# Substitutions in a minibinder against a Streptomyces sulfurtransferase

The target is a rhodanese-related sulfurtransferase from Streptomyces.

Target sequence: MKEAENVLDWLQGWYSAQCNEDWEHEWGIKIDTLDNPGWSVRIDLGETDLEGHDFPRHDLKRGKDDWVMAWTSEMTFQAACGPGNLTEALTLFRKWAVENTPNERQDDHSPIPPAPDTAPSR

Starting binder sequence: SPAREEVERFLERNEDYLREEYGDDYEEFAEEFSEEYVEEAEEGEVSFAPLFLFAAEDSGLVDEDRAFEIFRHLFRKGYR

Predicted starting complex, target first:
């Protein structure tokens, strides 16, 4: 069931779902490169289902260029990471967003399966 | 080791901005960050971005949003 959906395709779908003739005029997503090197990610959460939900601070360092840091502040998901860690940082956002968004907002290639809460989490 | 020279150059290059953002707390932050950078470099390889962000967040001298904006300013490609 879990088709290999890359996180960028997912993010495009999430962004498209926020666009409602209002949100995209004030809010958005920024992904930039860092001098250090690395990536910086900012995703506005205002007026989305994620507004007001906390993402616990994530802070993982595995080596000089292999690190990811992420958290939320009031209306923004923010992350920074090493040059090879962008997918990992976006995957943190995806996992959190999916856990905090009602199923009927995920569009997608589901042939209408039941709610995805059949799997118990650990 | 050269780690002390690296962090001193980093702080010197960014001194005006960091003093503006940290105000009276700049010297405290700069000293603590420098000591942590040198210590981490002696134990293995380290880079400025993650350590700066961790130190800024842990110090509590500015709030989380401000710390991240300072971080983005310092490490954004094309900053000037």
């Amino acid at each position: 069931m879990k088709e290999a959906e890359n996180v960028l395709d997912w993010l495009q779908g999430w962004y498209s779902a926020q666009c409602n003739e209002d949100w995209e005029h004030e809010w958005g997503i920024k992904i930039d490169t860092l001098d250090n090197p690395g990536w910086s990610v900012r995703i506005d959460l205002g007026e989305t289902d994620l507004e007001g939900h906390d993402f616990p601070r994530h802070d993982l360092k595995r080596g000089k260029d292999d690190w990811v840091m992420a958290w939320t502040s009031e209306m923004t998901f923010q992350a920074a990471c090493g040059p090879g860690n962008l997918t990992e940082a976006l995957t943190l956002f995806r996992k959190w967003a999916v856990e905090n968004t009602p199923n009927e907002r995920q569009d997608d290639h589901s042939p209408i399966p039941p709610a995805p809460d059949t799997a118990p989490s650990r | 080791s050269p780690a002390r020279e690296e962090v001193e150059r980093f702080l010197e290059r960014n001194e005006d901005y960091l003093r503006e953002e940290y105000g009276d707390d700049y010297e405290e932050f700069a000293e603590e960050f420098s000591e942590e950078y040198v210590e981490e470099a002696e134990e293995g390889e380290v880079s400025f971005a993650p350590l700066f962000l961790f130190a800024a967040e842990d110090s509590g001298l500015v709030d989380e949003d401000r710390a991240f904006e300072i971080f983005r300013h310092l490490f954004r490609k094309g900053y000037r």

All structures and binding outcomes here are computed estimates, and none has been measured.

## Mutant 1: R76V

R76V raises predicted affinity and becomes the incumbent. In the loop after binder helix 4, Arg76 only grazes the target's Thr33, Leu34 and Asp35, whereas valine rests against Asp32. A compact, branched side chain may fit this strand better than a long, flexible one, even though the binder's Ser47 and Glu57 lose some packing.

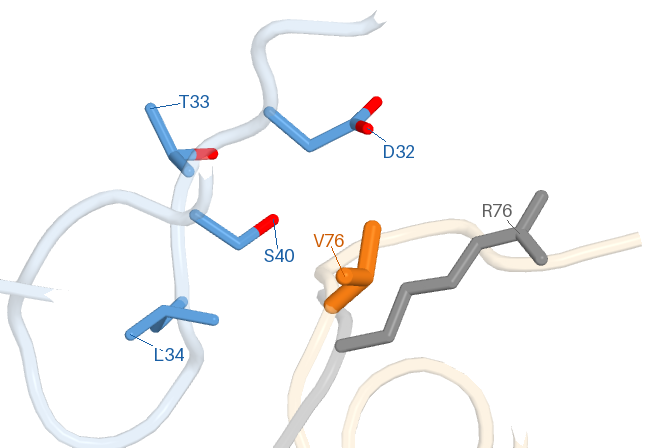
R76V near Asp32, Thr33 and Leu34, with the old side chain gray, the new one orange and these target residues blue. The close-ups each come from a single predicted structure, whose polar contacts are dashed; a bond that most other predictions lack is treated as absent in the text.

## Mutant 2: L53M and E64I

Together, L53M and E64I leave predicted affinity about the same, so the incumbent stays. In helix 3, Met53 meets the target's Met69 and Trp71 as leucine does. In helix 4, Ile64 replaces a glancing glutamate and reaches Trp71 too. The added hydrophobic contact may be offset by lost salt bridges to the target's Arg42 and Asp32.

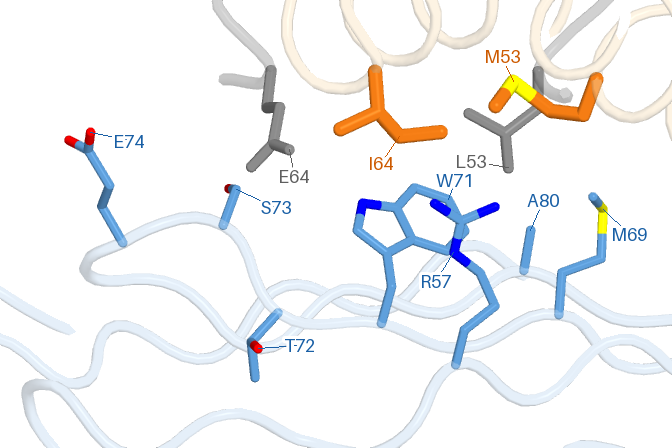
L53M and E64I with the target's Arg57, Met69 and Trp71.

## Mutant 3: E57D

E57D brings a large predicted loss and is dropped. Glu57, in binder helix 3, lies against the target's Trp71. Aspartate keeps the charge but has less hydrocarbon to offer the ring. That explanation is tentative, because the mutant cannot be placed reliably on the target.

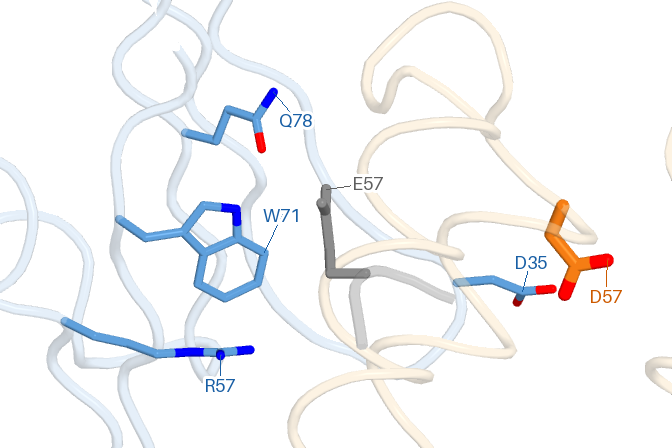
E57D, with the mutant laid onto the incumbent's pose, near the target's Arg57 and Trp71.

## Mutant 4: F68Y

Predicted affinity is lower with F68Y, and phenylalanine stays. From helix 4, Phe68 touches the target's Arg42, Gln78 and Ala79. Tyrosine contacts Trp71 and Gln78 and forms hydrogen bonds to Ser40 and the backbone of Val41 and Ala79. Burying a hydroxyl means stripping away its water, a cost these bonds may not repay.

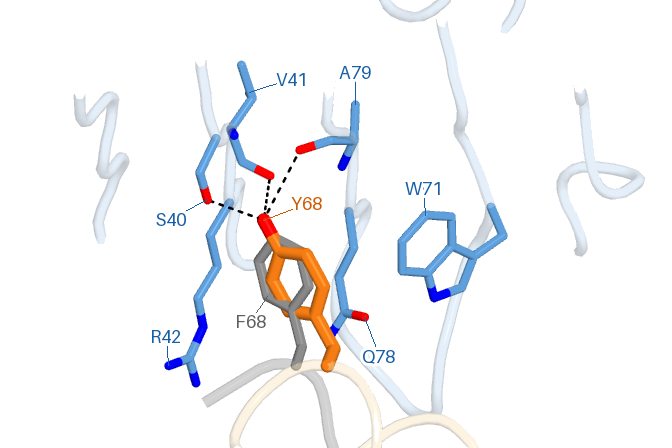
F68Y among the target's Ser40, Val41, Trp71, Gln78 and Ala79.

## Mutant 5: E64F and V76A

Combining E64F with V76A gives a predicted loss, so neither is kept. Phe64 reaches the target's Arg57 and Trp71, but Ala76 gives up valine's contact with Asp32, and the binder's Glu57 leaves Trp71. Either the trimmed loop residue or a bulky ring displacing its neighbours could be responsible.

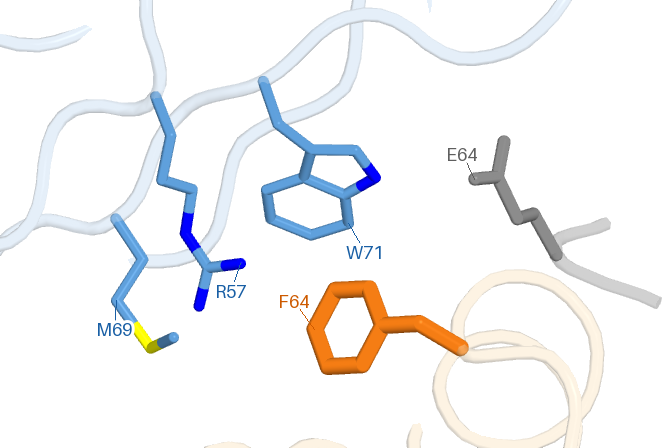
E64F, with the old binder laid onto the new pose, beside the target's Arg57, Met69 and Trp71.

## Mutant 6: A49E

With A49E, predicted affinity is far lower, and the incumbent stands. Ala49, early in helix 3, nestles against the target's Asn36 and Trp67, and its backbone bonds to Asn36. Glutamate makes hydrogen bonds to Asn36 but loses Trp67. This spot probably suits a small nonpolar group better than a long, charged one.

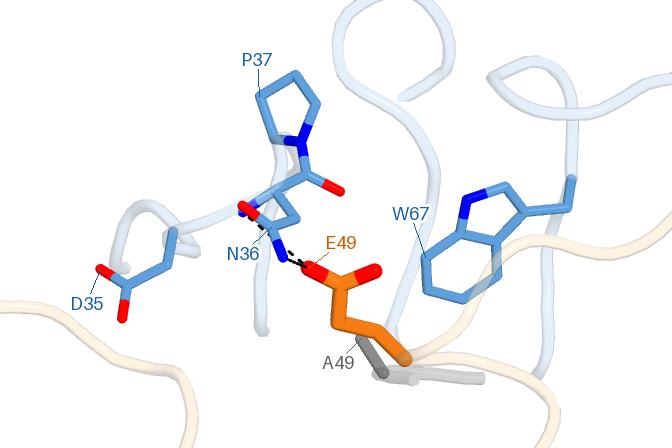
A49E beside the target's Asn36, Pro37 and Trp67.

## Mutant 7: E57Q and F75Q

E57Q with F75Q produces a large predicted loss and is set aside. Gln57 scarcely reaches the target's Trp71, and Gln75, in helix 4, lacks the backbone hydrogen bond that Phe75 makes to the target's Asp35. The whole binder shifts, and its Ser47 and Ala49 lose their hydrogen bonds to the target's Asn36. Neither substitution can be blamed alone.

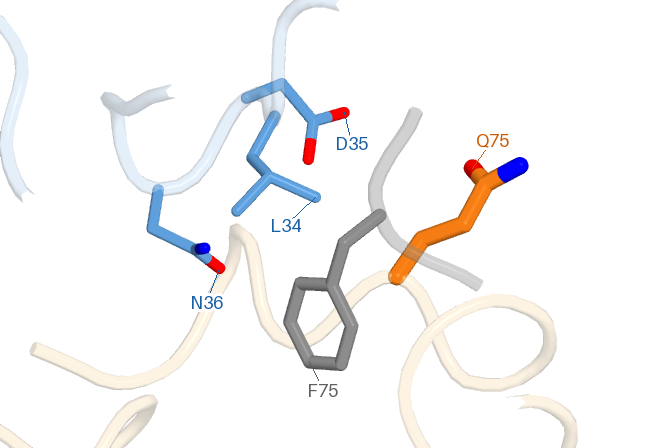
F75Q next to the target's Leu34, Asp35 and Asn36.

## Mutant 8: R72N

R72N yields a predicted gain and joins Val76 in the incumbent. This helix 4 position trades a salt bridge with the target's Asp32 for a hydrogen bond to Ser40. Asparagine has less flexibility to lose on binding than arginine, which may explain why a neutral contact outperforms a charge pair here.

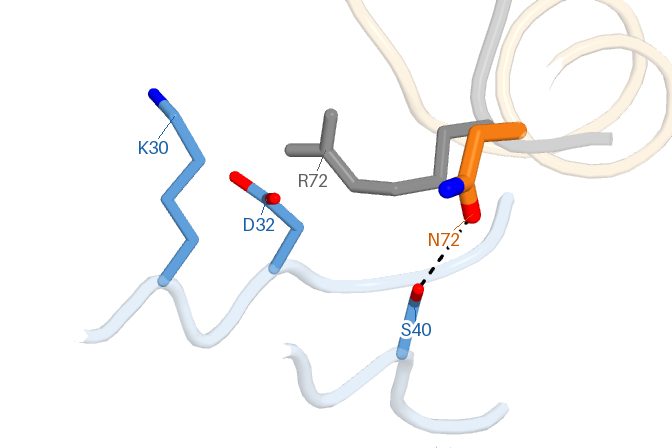
R72N with the target's Lys30, Asp32 and Ser40.

## Mutant 9: V46G and N72L

Predicted affinity falls when V46G accompanies N72L, and both are discarded. In the loop before helix 3, Gly46 gains a backbone hydrogen bond to the target's Lys64, which valine only brushes. Leu72 leans on the target's Arg42, but its side chain cannot bond to Ser40. The missing bond, a floppier loop, or both could account for the result.

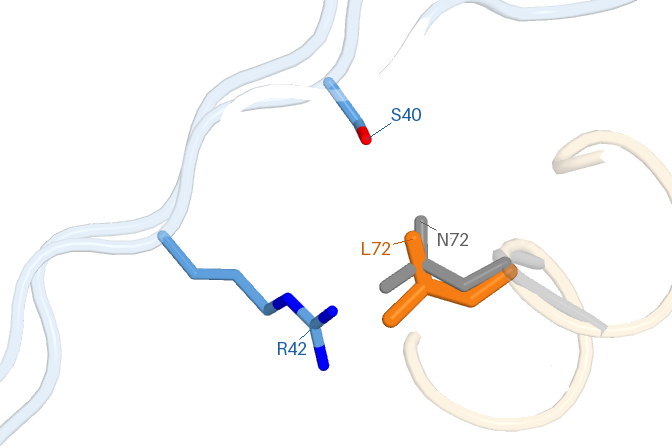
N72L near the target's Ser40 and Arg42.

## Mutant 10: F68W and F71Y

The pair F68W and F71Y has much lower predicted affinity and is not retained. Trp68 still meets the target's Trp71 and Gln78, adding a hydrogen bond to the latter, but loses Ala79. Tyr71 keeps the target's Leu34 and loses Ala80. The binder's Asn72 also parts from Ser40, suggesting that the larger rings keep helix 4 from seating closely.

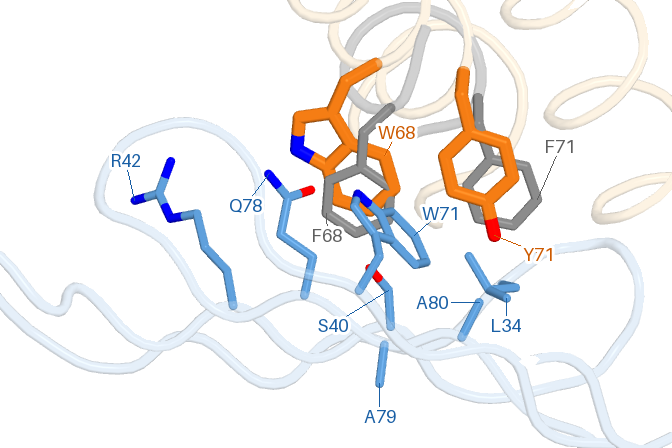
F68W and F71Y among the target's Leu34, Trp71, Gln78, Ala79 and Ala80.

## Mutant 11: S47A

S47A lowers predicted affinity, so serine remains. Alanine in this binder loop still touches the target's Lys64 but has no hydroxyl to bond with Asn36. The backbone bond from neighbouring Phe48 to Asn36 also disappears. Serine probably helps hold this stretch in register with the target.

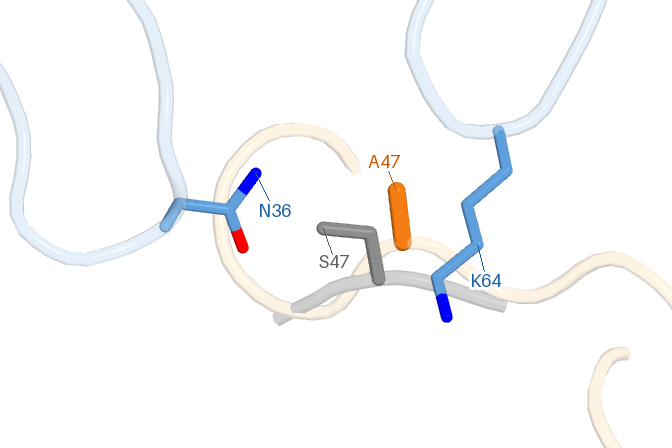
S47A with the target's Asn36 and Lys64.

## Mutant 12: F68Y and N72G

F68Y plus N72G results in a large predicted loss, leaving the incumbent in place. Tyr68 keeps the target's Trp71 and Gln78 but not Ala79, while Gly72 gives up Ser40 and finds no lasting partner. Tyrosine is already unfavorable alone in mutant 4, and removing the asparagine side chain plausibly adds to the cost.

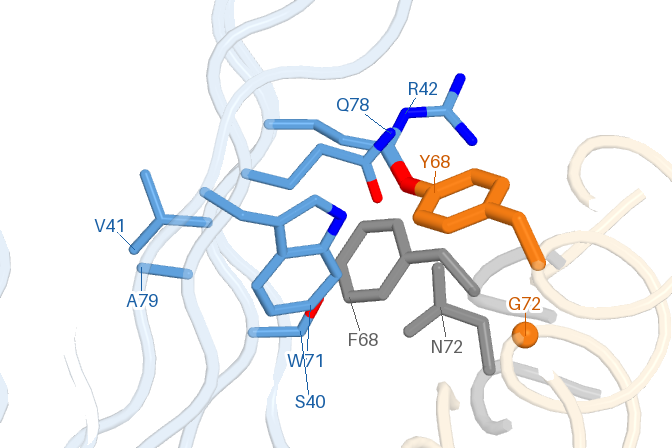
F68Y and N72G near the target's Ser40, Trp71, Gln78 and Ala79.

## Mutant 13: E45D

After E45D, predicted affinity is essentially unchanged, and Glu45 is kept. Either acid in this binder loop lies against the target's Lys64. A loop facing a flexible lysine can presumably absorb a small difference in length.

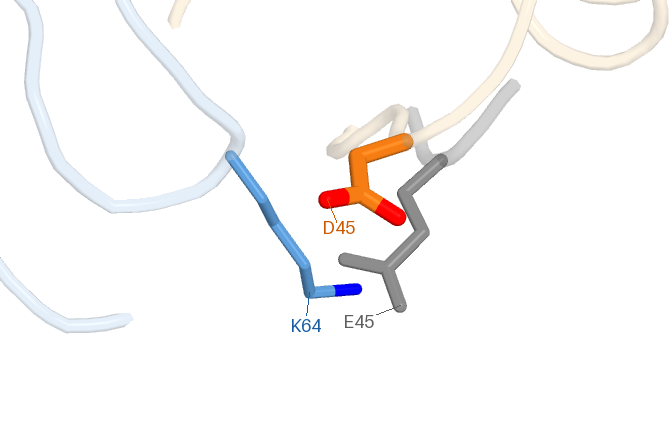
E45D beside the target's Lys64.

## Mutant 14: F48S and F68V

F48S and F68V together are neutral for predicted affinity, and the incumbent holds. Binder position 48 bonds to the target's Asn36 through its backbone, which serine preserves. Val68 retains the target's Trp71 but loses Gln78 and Ala79. New contacts may compensate, including those from the binder's Asn72 to Gln78 and from its Val76 to Ser40. In this pairing, at least, position 68 can do without a ring.

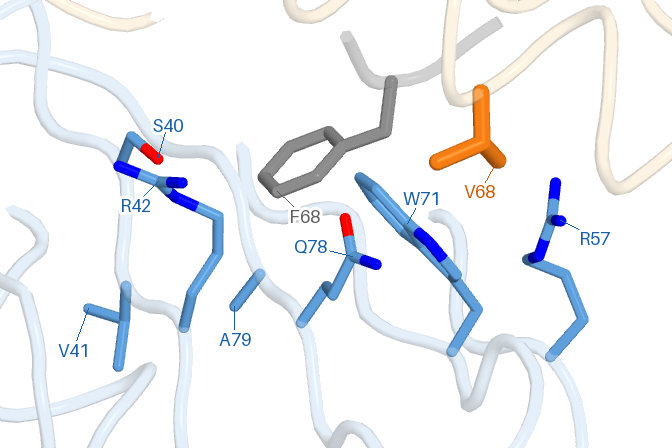
F68V among the target's Trp71, Gln78 and Ala79.

## Mutant 15: F54R and E57Q

Predicted affinity is higher with F54R and E57Q, and both helix 3 substitutions enter the incumbent. Phe54 hardly meets the target's Asp59, whereas arginine forms a salt bridge with it. Gln57 stays against Trp71 and replaces a salt bridge to the target's Arg57 with a hydrogen bond, while the binder's Asp58 takes over the charge pairing. Better charge matching is a likely reason, though the credit belongs to the pair. That glutamine is tolerated here also casts suspicion on F75Q in mutant 7.

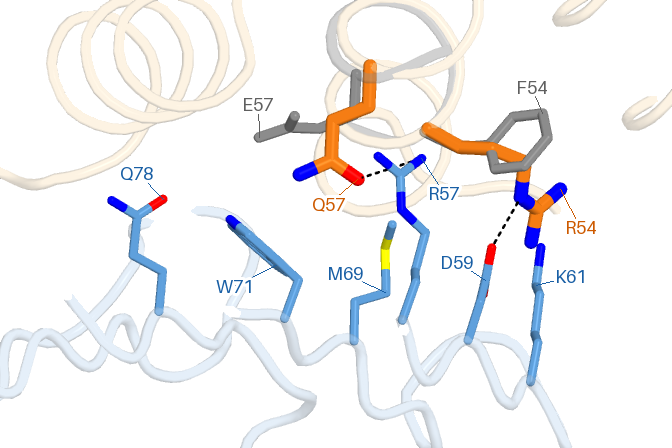
F54R and E57Q with the target's Arg57, Asp59 and Trp71.

## Mutant 16: R54H and F75H

Introducing R54H and F75H sharply lowers predicted affinity, so neither carries forward. His54 touches the target's Asp59 and bonds to it, but this mostly neutral side chain does not reproduce the salt bridge. His75 loses the backbone bond to the target's Asp35, as Gln75 does. Both changes may contribute.

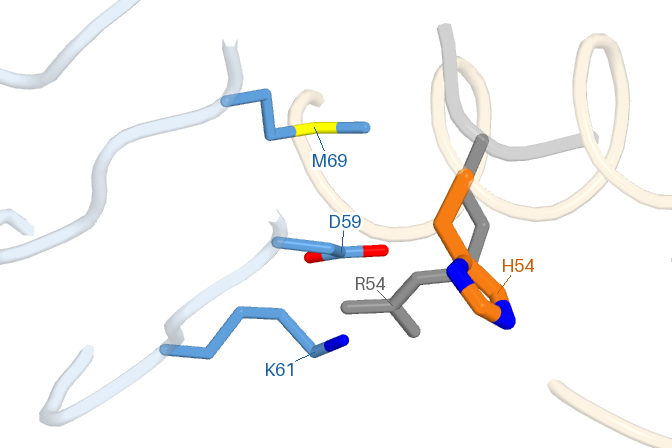
R54H near the target's Asp59, Lys61 and Met69.

## Mutant 17: F48V

F48V makes no clear difference to predicted affinity and is not adopted. In the incumbent, Phe48 only skims the target's Asn36, and valine does likewise. Although the binder's Phe75 gains contact with Leu34, the side chain at position 48 appears to matter little.

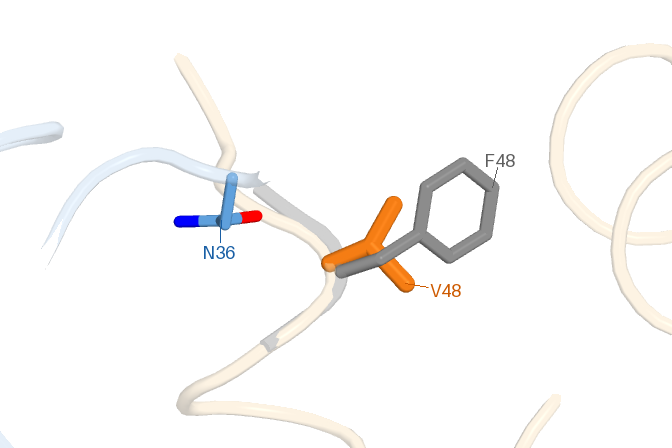
F48V beside the target's Asn36.

## Mutant 18: P50V and D65S

Pairing P50V with D65S leads to a predicted loss, and the incumbent remains. Val50 keeps proline's contact with the target's Trp67 and adds Met69. Ser65 keeps aspartate's hydrogen bond to the target's Gln78 and also reaches Ser73 and Glu74. These additions do not explain the outcome. Repulsion might, since the binder's Arg54 now approaches the target's Lys61, and its Asp63 approaches Glu74.

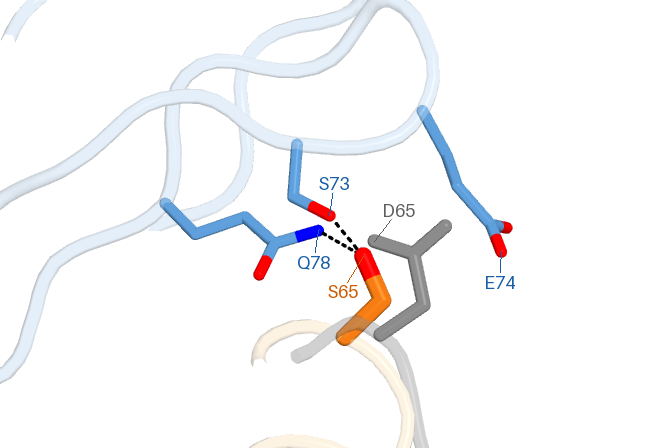
D65S with the target's Ser73, Glu74 and Gln78.

## Mutant 19: Q57L and K77P

Q57L with K77P delivers a predicted gain and becomes the incumbent. Leu57 gives up a hydrogen bond to the target's Arg57 but lays nonpolar surface against both Arg57 and Trp71. In the binder's terminal loop, Lys77 only brushes the target's Thr33, whereas proline settles against Leu34 and Asp35. Hydrophobic packing and a stiffer loop may both help, but their shares cannot be separated.

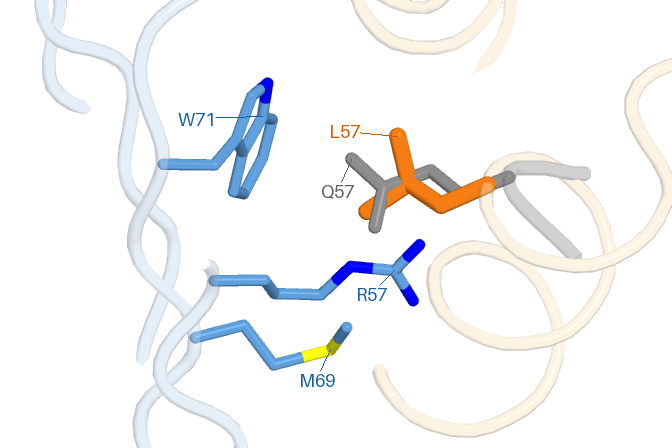
Q57L near the target's Arg57, Met69 and Trp71.

## What this target wants from a binder

Mutant 19 is the best design overall, with far higher predicted affinity than the start and a confidently modelled interface. Relative to the start, it carries F54R, E57L, R72N, R76V and K77P.

Final binder sequence: SPAREEVERFLERNEDYLREEYGDDYEEFAEEFSEEYVEEAEEGEVSFAPLFLRAALDSGLVDEDRAFEIFNHLFVPGYR

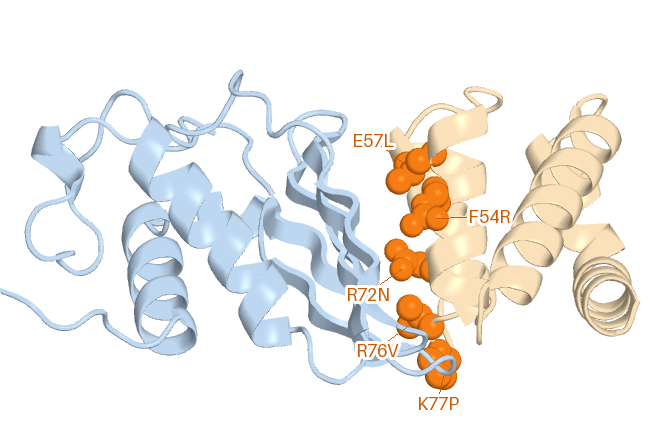
The final complex, with the target pale blue, the binder pale orange and the side chains that differ from the start as orange spheres.

In and just before helix 3, the predictions favor small residues facing the target's Asn36: a serine hydroxyl at binder position 47 and alanine at 49. Further along, the binder's nonpolar Pro50, Leu53 and Leu57 cover the target's Trp67, Met69 and Trp71. Complementary charges border this patch, with the binder's Arg54 and Asp58 meeting the target's Asp59 and Arg57.

Along helix 4, they favor phenylalanine at 68 against the target's Trp71, Gln78 and Ala79, phenylalanines at 71 and 75 around its Leu34, and a short hydrogen-bonding residue at 72 for its Ser40. In the following loop, compact Val76 and Pro77 suit the target's stretch from Asp32 to Asp35. The preferences at 50, 53, 54, 71, 75 and 77, like that for leucine at 57, rest on paired substitutions and are less certain.

The predictions disfavor glutamate at binder position 49, aspartate at 57, larger or more polar rings at 68 and, probably, polar replacements for Phe75 or like charges brought together. Positions 45 and 48 tolerate the substitutions tried. Extra hydrogen bonds alone do not secure a predicted gain, as the side chain making them apparently must also suit its surroundings in size and polarity.